Editing a minibinder against the quinol monooxygenase YgiN

The target is YgiN from Bacteroidota, possibly one domain of the protein: MQSTNNISLTAEIKILPGFEKEVLASAEMVWIATRKEIGCEAFLFNMKKEEPHVIVFFEVFKSQADFDAHVGFDHTVTFINFLKGKVVGDGPSLTFLNQYKD

The starting design is a 92-residue minibinder: SPEILEKFLEIIEEEYEEAKEKGDEPAIEAFEAVIELFDEMKEEGHSDFNIFLTVFEFMDEQVEEGEEKGEPEVVEHMDEALDDIMEFLEQQ

Co-folded model of the target and the binder:
Amino acid sequence: MQSTNNISLTAEIKILPGFEKEVLASAEMVWIATRKEIGCEAFLFNMKKEEPHVIVFFEVFKSQADFDAHVGFDHTVTFINFLKGKVVGDGPSLTFLNQYKD
Amino acid sequence: SPEILEKFLEIIEEEYEEAKEKGDEPAIEAFEAVIELFDEMKEEGHSDFNIFLTVFEFMDEQVEEGEEKGEPEVVEHMDEALDDIMEFLEQQ
Repeated sequence: MQSTNNISLTAEIKILPGFEKEVLASAEMVWIATRKEIGCEAFLFNMKKEEPHVIVFFEVFKSQADFDAHVGFDHTVTFINFLKGKVVGDGPSLTFLNQYKD
Repeated sequence: SPEILEKFLEIIEEEYEEAKEKGDEPAIEAFEAVIELFDEMKEEGHSDFNIFLTVFEFMDEQVEEGEEKGEPEVVEHMDEALDDIMEFLEQQ
């Protein structure tokens, strides 16, 4: 039941108390940069309604190669390193999805 | 991007000038340290994103330090600059 070639996922970032401003600022910057990637189809920046300290990125990349490129870009690497010590688990929690219908 | 980093510095400099107009010496000193950090990192060839994150984190530290030292001028001016930066980013 494979419907597309793209890579769909959520990235959940639970901000530790006292780090809200800087993590949100860094998330804004990575959001701006990622949307300029040729291989990025969607990069939606959300906060959980009932947990406003939890970022959820909804991400779609055109292919596995485009997702792999995203992971290796300087803005992604810089962002992930910045999260260490500021968020639960020192980084985003990823959930990969099969896009059933678009 | 160059435009975002330029706007970031512009916001910082605007609040620095306001601190200077008011004679808020602790805030003036804090902003001079922020601008010096920005300039040093740019001259050393750090990426725009690294400059942004490092300078932003340093500004947050200045707010915390100002609260601990009882320097409300540092807290007020630095928080205003940080809020303006967040507002700018939200508009992107």

The site is mostly helical. One target stretch runs from K21 to K36, with a loop at G18 just before it, and another runs from D74 to K86. Nonpolar residues such as A25, M29, F79 and F82 are flanked by the charges of K21, E22, E28 and K86. The binder meets this surface mainly with helices 3 and 4.

Every structure and outcome here is a computer prediction, untested by experiment. Each mutant is made from the incumbent, the best design so far, and compared with it. Edits always name binder residues.

1. Versus the starting design, the F56W, D60T, L82I mutant is predicted to be a much weaker binder. In helix 3, F56 rests against target K21, E22 and A25, and D60 lies near the like-charged E22; L82 in helix 4 only grazes K21. The mutant cannot be placed reliably on the target, so there are no new contacts to read, and no single edit can be blamed.

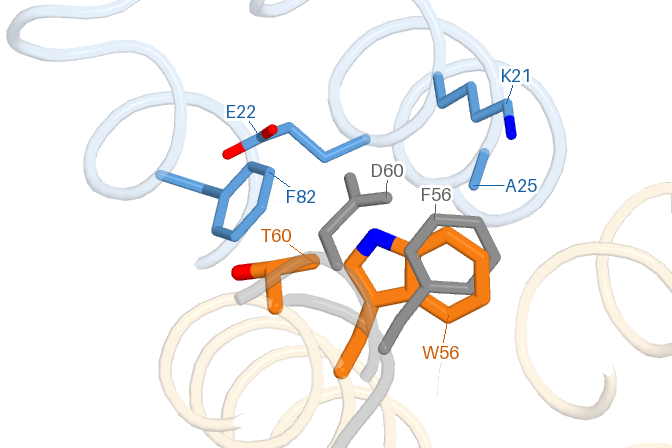
F56W and D60T near target K21, E22, A25 and F82, with old side chains gray, new ones orange and target residues blue. The close-ups each come from a single predicted structure, whose polar contacts are dashed; the text goes by what most predictions agree on, which may be fewer bonds.

2. What S1Q does, basically, is leave predicted binding as it is. The binder's first residue brushes target K36, and the longer glutamine brushes I32 as well. Such glancing contact from a chain end probably contributes little, and S1 stays.

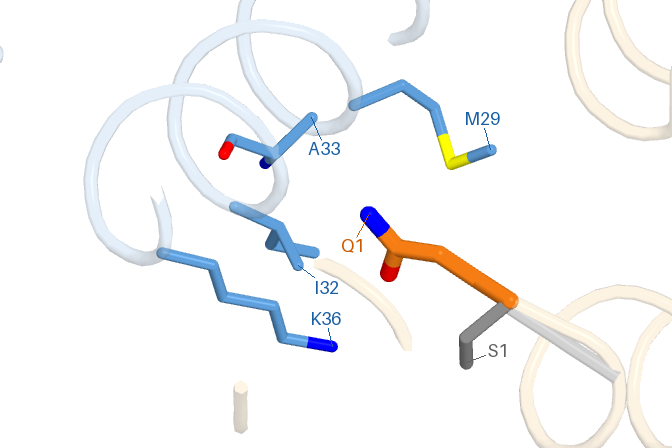
S1Q beside target M29, I32, A33 and K36.

3. With F56W alone, the binder is expected to hold the target less firmly. Tryptophan covers the same target K21, E22 and A25, and binder F49 picks up target S26, but binder D79 loses its salt bridge to K21. The larger ring may disturb the fit around that lysine. F56 is kept.

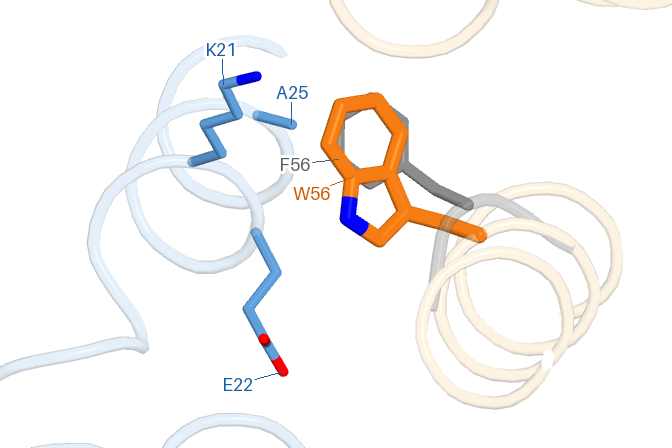
F56W with target K21, E22 and A25.

4. In the F56Y mutant, modelled recognition of the target is far poorer. No trustworthy pose emerges, so contacts cannot explain the loss. Tyrosine adds only a hydroxyl, which may lack room or a partner near target K21, E22 and A25. Both replacements enlarge the ring and add a polar group, suggesting that plain phenylalanine suits this spot.

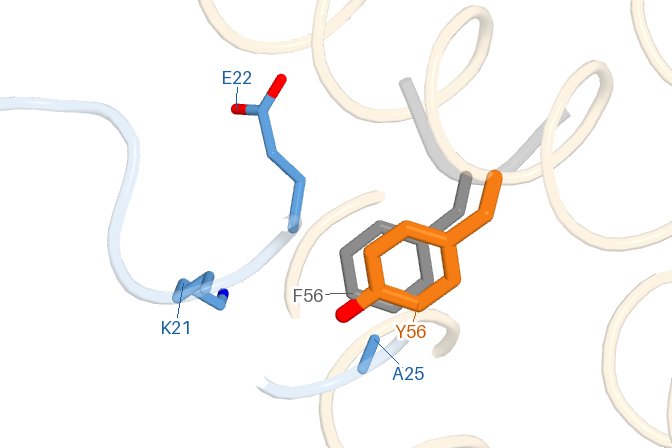
F56Y with target K21, E22 and A25.

5. Versus the incumbent, the E90H mutant is predicted to be a much stronger binder. Near the end of helix 4, E90 makes only faint contact with target E28, an acid facing an acid. Histidine removes that negative charge and forms a hydrogen bond to E28. Trading a likely repulsion for a polar partner plausibly explains the gain, and this mutant becomes the incumbent.

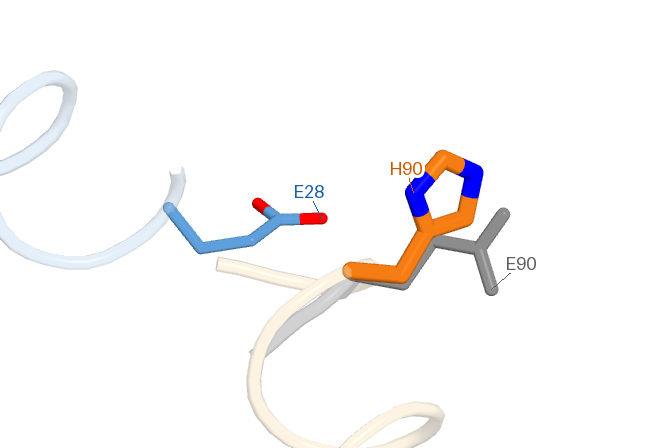
E90H and target E28.

6. What N50L, E64H and D84N do together is boost predicted binding. In helix 3, position 50 skims target T78 before and after, while H64 just reaches target G18, where E64 has no lasting contact. Position 84 in helix 4 stays off the target. The binder sheds two negative charges, which might help near an acidic site, but these slight contacts do not explain the gain or single out an edit. All three are carried forward.

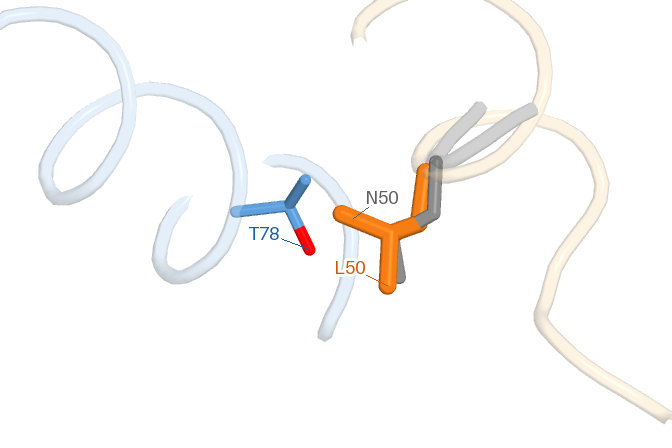
N50L beside target T78.

7. With M86L, the binder is expected to hold the target more firmly. Methionine in helix 4 lies against target L24 and A25; leucine keeps both and adds K21. Elsewhere, binder H64 now forms a hydrogen bond to the backbone of target G18. The branched, less flexible leucine may seat this end of the interface more snugly. M86L joins the incumbent.

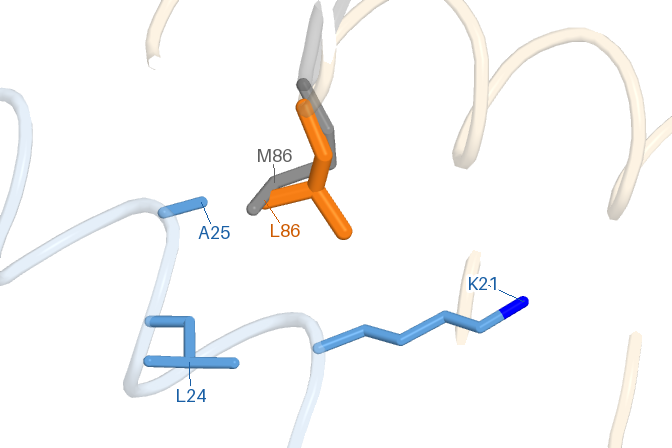
M86L with target K21, L24 and A25.

8. In the S1P, F49L, D79Q mutant, predicted recognition is essentially intact. Position 1 still brushes target K36. In helix 3, F49 nestles among target M29, V30, H75, T78 and F79, and leucine keeps all but V30 and F79. In helix 4, Q79 offers target K21 a hydrogen bond in place of a salt bridge. A smaller hydrophobe and a neutral partner seem tolerable here, though the edits could offset one another. None is kept.

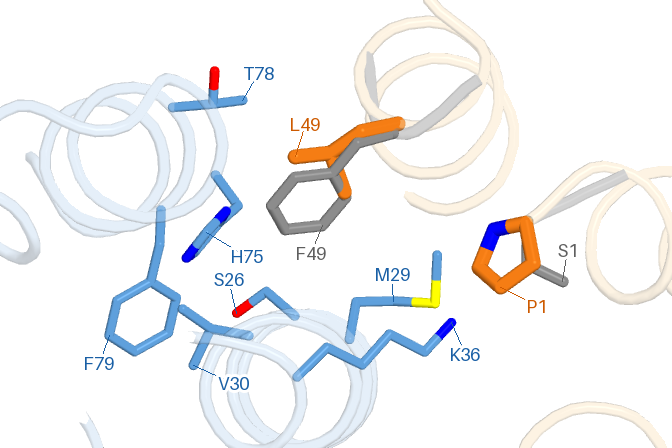
F49L and S1P with target S26, M29, V30, K36, H75, T78 and F79.

9. Versus the incumbent, the S47I, L53F, L89Y mutant is probably a far weaker binder. In the incumbent, loop residue S47 grazes target D74, L53 fits against target S26 and F82, and L89 lies on target A25, E28 and M29. The mutant has no dependable pose. Aromatic rings could crowd sites that leucines already fill, but the edits are not tested separately, and all are dropped.

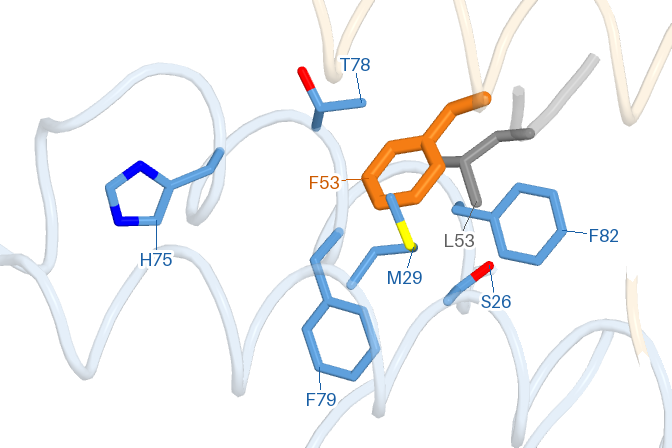
L53F with target S26, M29, H75, T78, F79 and F82.

10. What E57D does is sharply reduce predicted binding. E57 in helix 3 leans on target F82 and forms a salt bridge with target K86, despite lying near the acidic E22. Aspartate preserves all of this, yet binder H64 loses its hydrogen bond to target G18. A side chain one carbon shorter may shift the helix to reach K86, though the contacts hardly account for so large a loss. E57 stays.

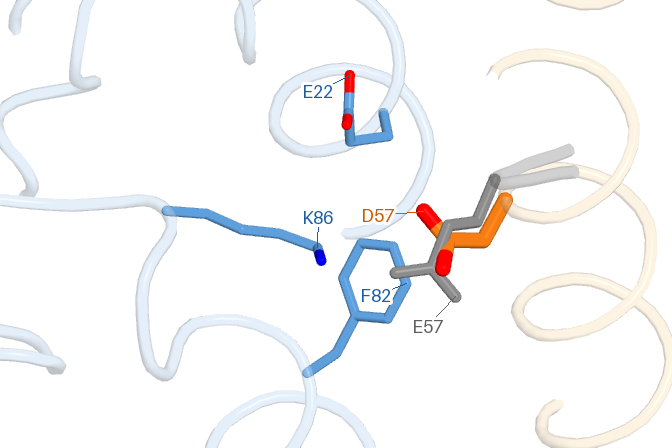
E57D with target E22, F82 and K86.

11. With L53P, E57D and D60N, the binder is expected to hold the target much less firmly. All three lie in helix 3, facing target S26, F82, K86 and E22 in the incumbent, and the mutant's position on the target is uncertain. E57D is costly by itself, and proline lacks the backbone NH that a helix needs, so L53P may add damage. Any benefit from neutralizing D60 is hidden, and the incumbent stands.

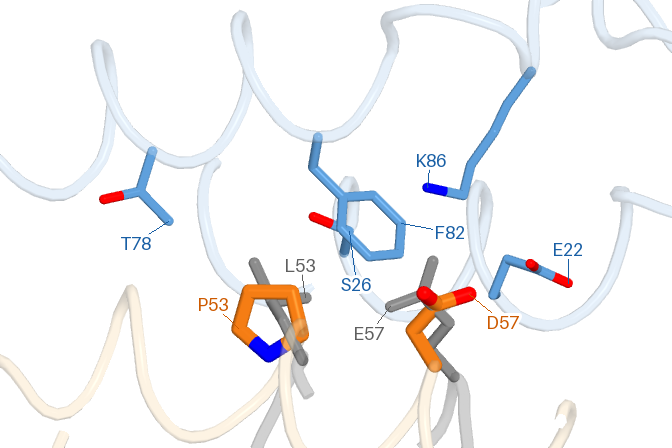
E57D and L53P with target E22, S26, T78, F82 and K86.

12. In the I4V, D60V, H90E mutant, computed recognition is far poorer. The shorter V4 in helix 1 keeps target M29 but loses I32. V60 replaces a like-charge pairing with nonpolar contact on target E22. E90 again puts an acid beside target E28, and binder H64 loses its bond to target G18. Because H90E undoes the gain of mutant 5, it is the leading suspect, although the other edits may contribute. None is retained.

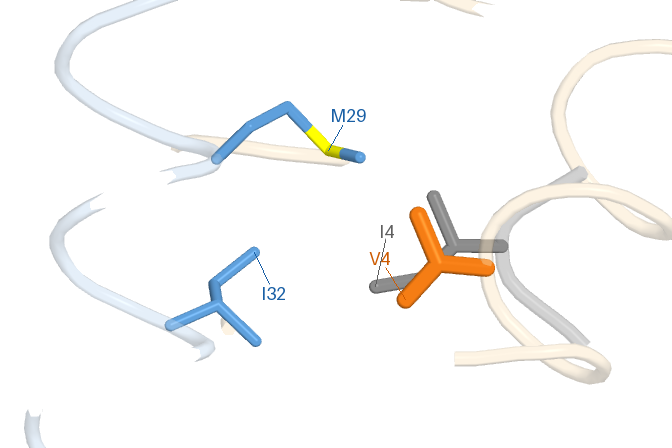
I4V with target M29 and I32.

13. Versus the incumbent, the E57R mutant is predicted to be a much weaker binder. Arginine still leans on target F82 and ends the like-charge pairing with E22, but the salt bridge to K86 gives way to two positive charges side by side. Pairing with K86 appears to matter more than avoiding E22. Since aspartate also fares badly, the position seems to need both the charge and the length of glutamate, which remains.

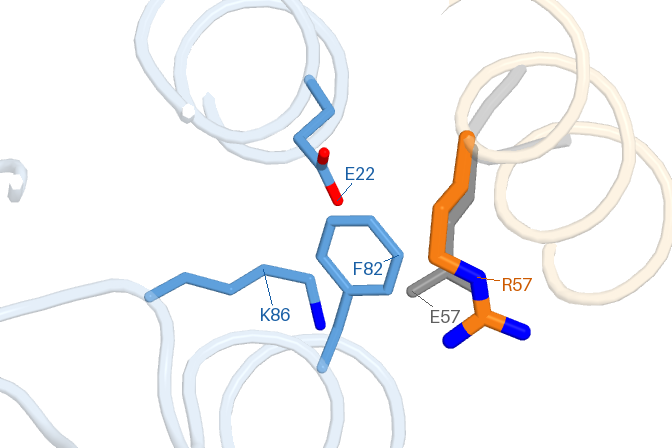
E57R with target E22, F82 and K86.

14. What E29D does, basically, is leave modelled binding unchanged. This residue in binder helix 2 has no lasting contact with the target in either form. The same shortening that is costly at position 57 seems harmless away from the interface. The incumbent keeps E29.

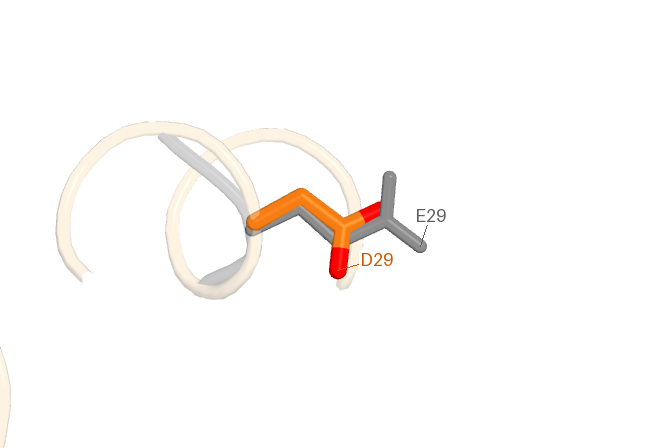
E29D, with no target residue close enough to be drawn.

15. With F49T, the binder is expected to hold the target much less firmly. Threonine reaches only target T78, giving up M29, V30, H75 and F79. A small polar side chain presumably leaves this largely hydrophobic pocket unfilled. Leucine, in mutant 8, still reaches M29 and H75, so nonpolar bulk may matter more than the ring itself. F49 stays.

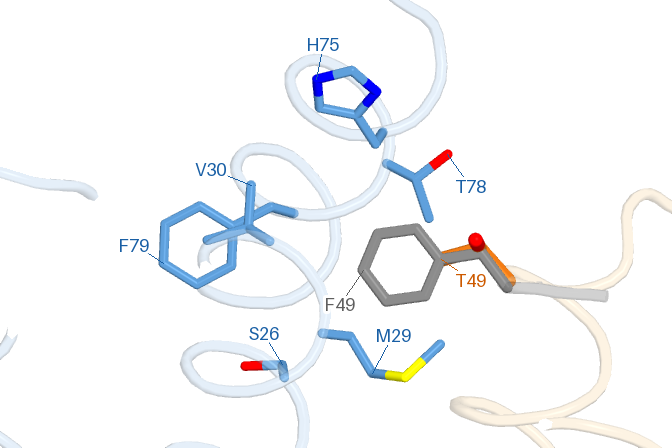
F49T with target S26, M29, V30, H75, T78 and F79.

16. In the L89I mutant, predicted recognition is poorer. Isoleucine in helix 4 keeps target A25 and E28 but no longer reaches M29. Binder H90 gains packing against E28, while binder I4 loses target I32. The two side chains are the same size, so branching closer to the backbone is the likely source of the poorer fit. L89 is kept.

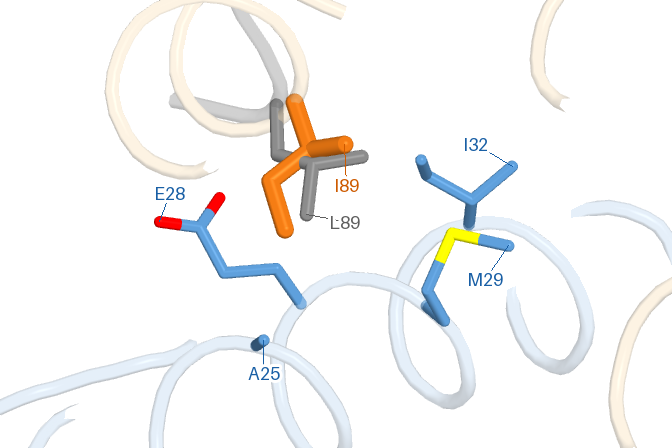
L89I with target A25, E28, M29 and I32.

17. Versus the incumbent, the K22A, D79N, H90S mutant is probably the weaker binder. Position 22 in binder helix 1 is off the interface either way. N79 trades the salt bridge with target K21 for a hydrogen bond, and the short S90 loses the hydrogen bond to target E28. A similar trade at position 79 passes in mutant 8, which points toward H90S without isolating it. The edits are discarded.

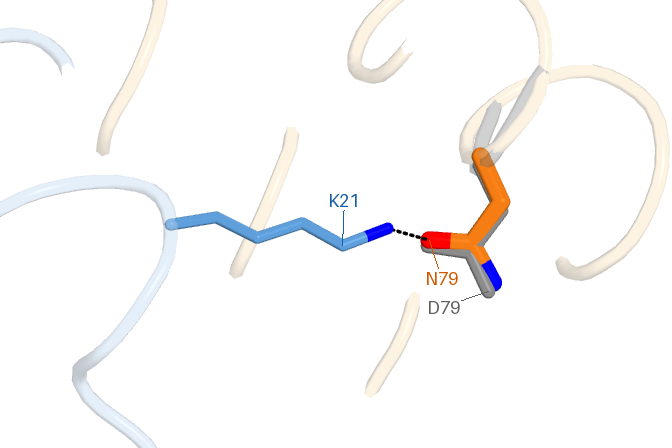
D79N and target K21.

The best design overall is mutant 7, which carries N50L, E64H, D84N, M86L and E90H. It is predicted to bind far better than the start, and its interface is modelled with confidence: SPEILEKFLEIIEEEYEEAKEKGDEPAIEAFEAVIELFDEMKEEGHSDFLIFLTVFEFMDEQVHEGEEKGEPEVVEHMDEALDNILEFLHQQ

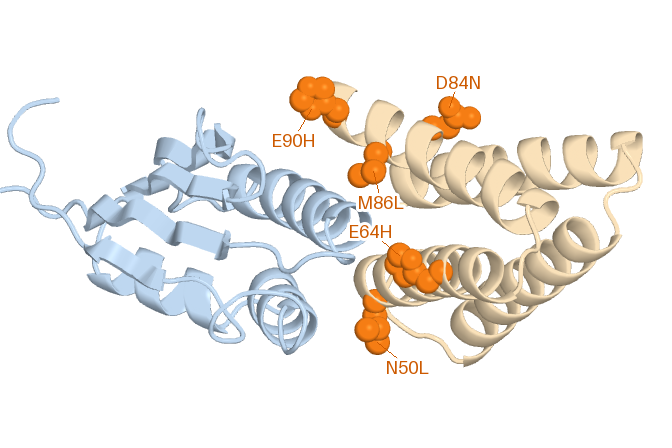
The whole final complex, with the target pale blue, the binder pale orange and side chains that differ from the start as orange spheres.

On this target, the predictions favor a closely fitted nonpolar core. Binder position 49 wants a sizeable hydrophobe for the pocket between target M29 and F79, and position 56 wants phenylalanine over target K21, E22 and A25. Leucine is preferred to methionine at 86 and to isoleucine at 89. Binder I4, F52 and L53 complete the core, though none is varied alone.

Around that core, the predictions favor matched polar partners: histidine at binder position 90 for target E28, and glutamate at 57 for target K86. Binder D79 and D83 pair with target K21, although glutamine may serve at 79. Binder H64 bonds to the target backbone at G18, but its own contribution is not isolated.

The computed results argue against an acid facing target E28, a base or shortened acid facing target K86, a larger or more polar ring at binder position 56, and a small polar residue at 49. The edits tried at binder positions 1 and 29 make little predicted difference.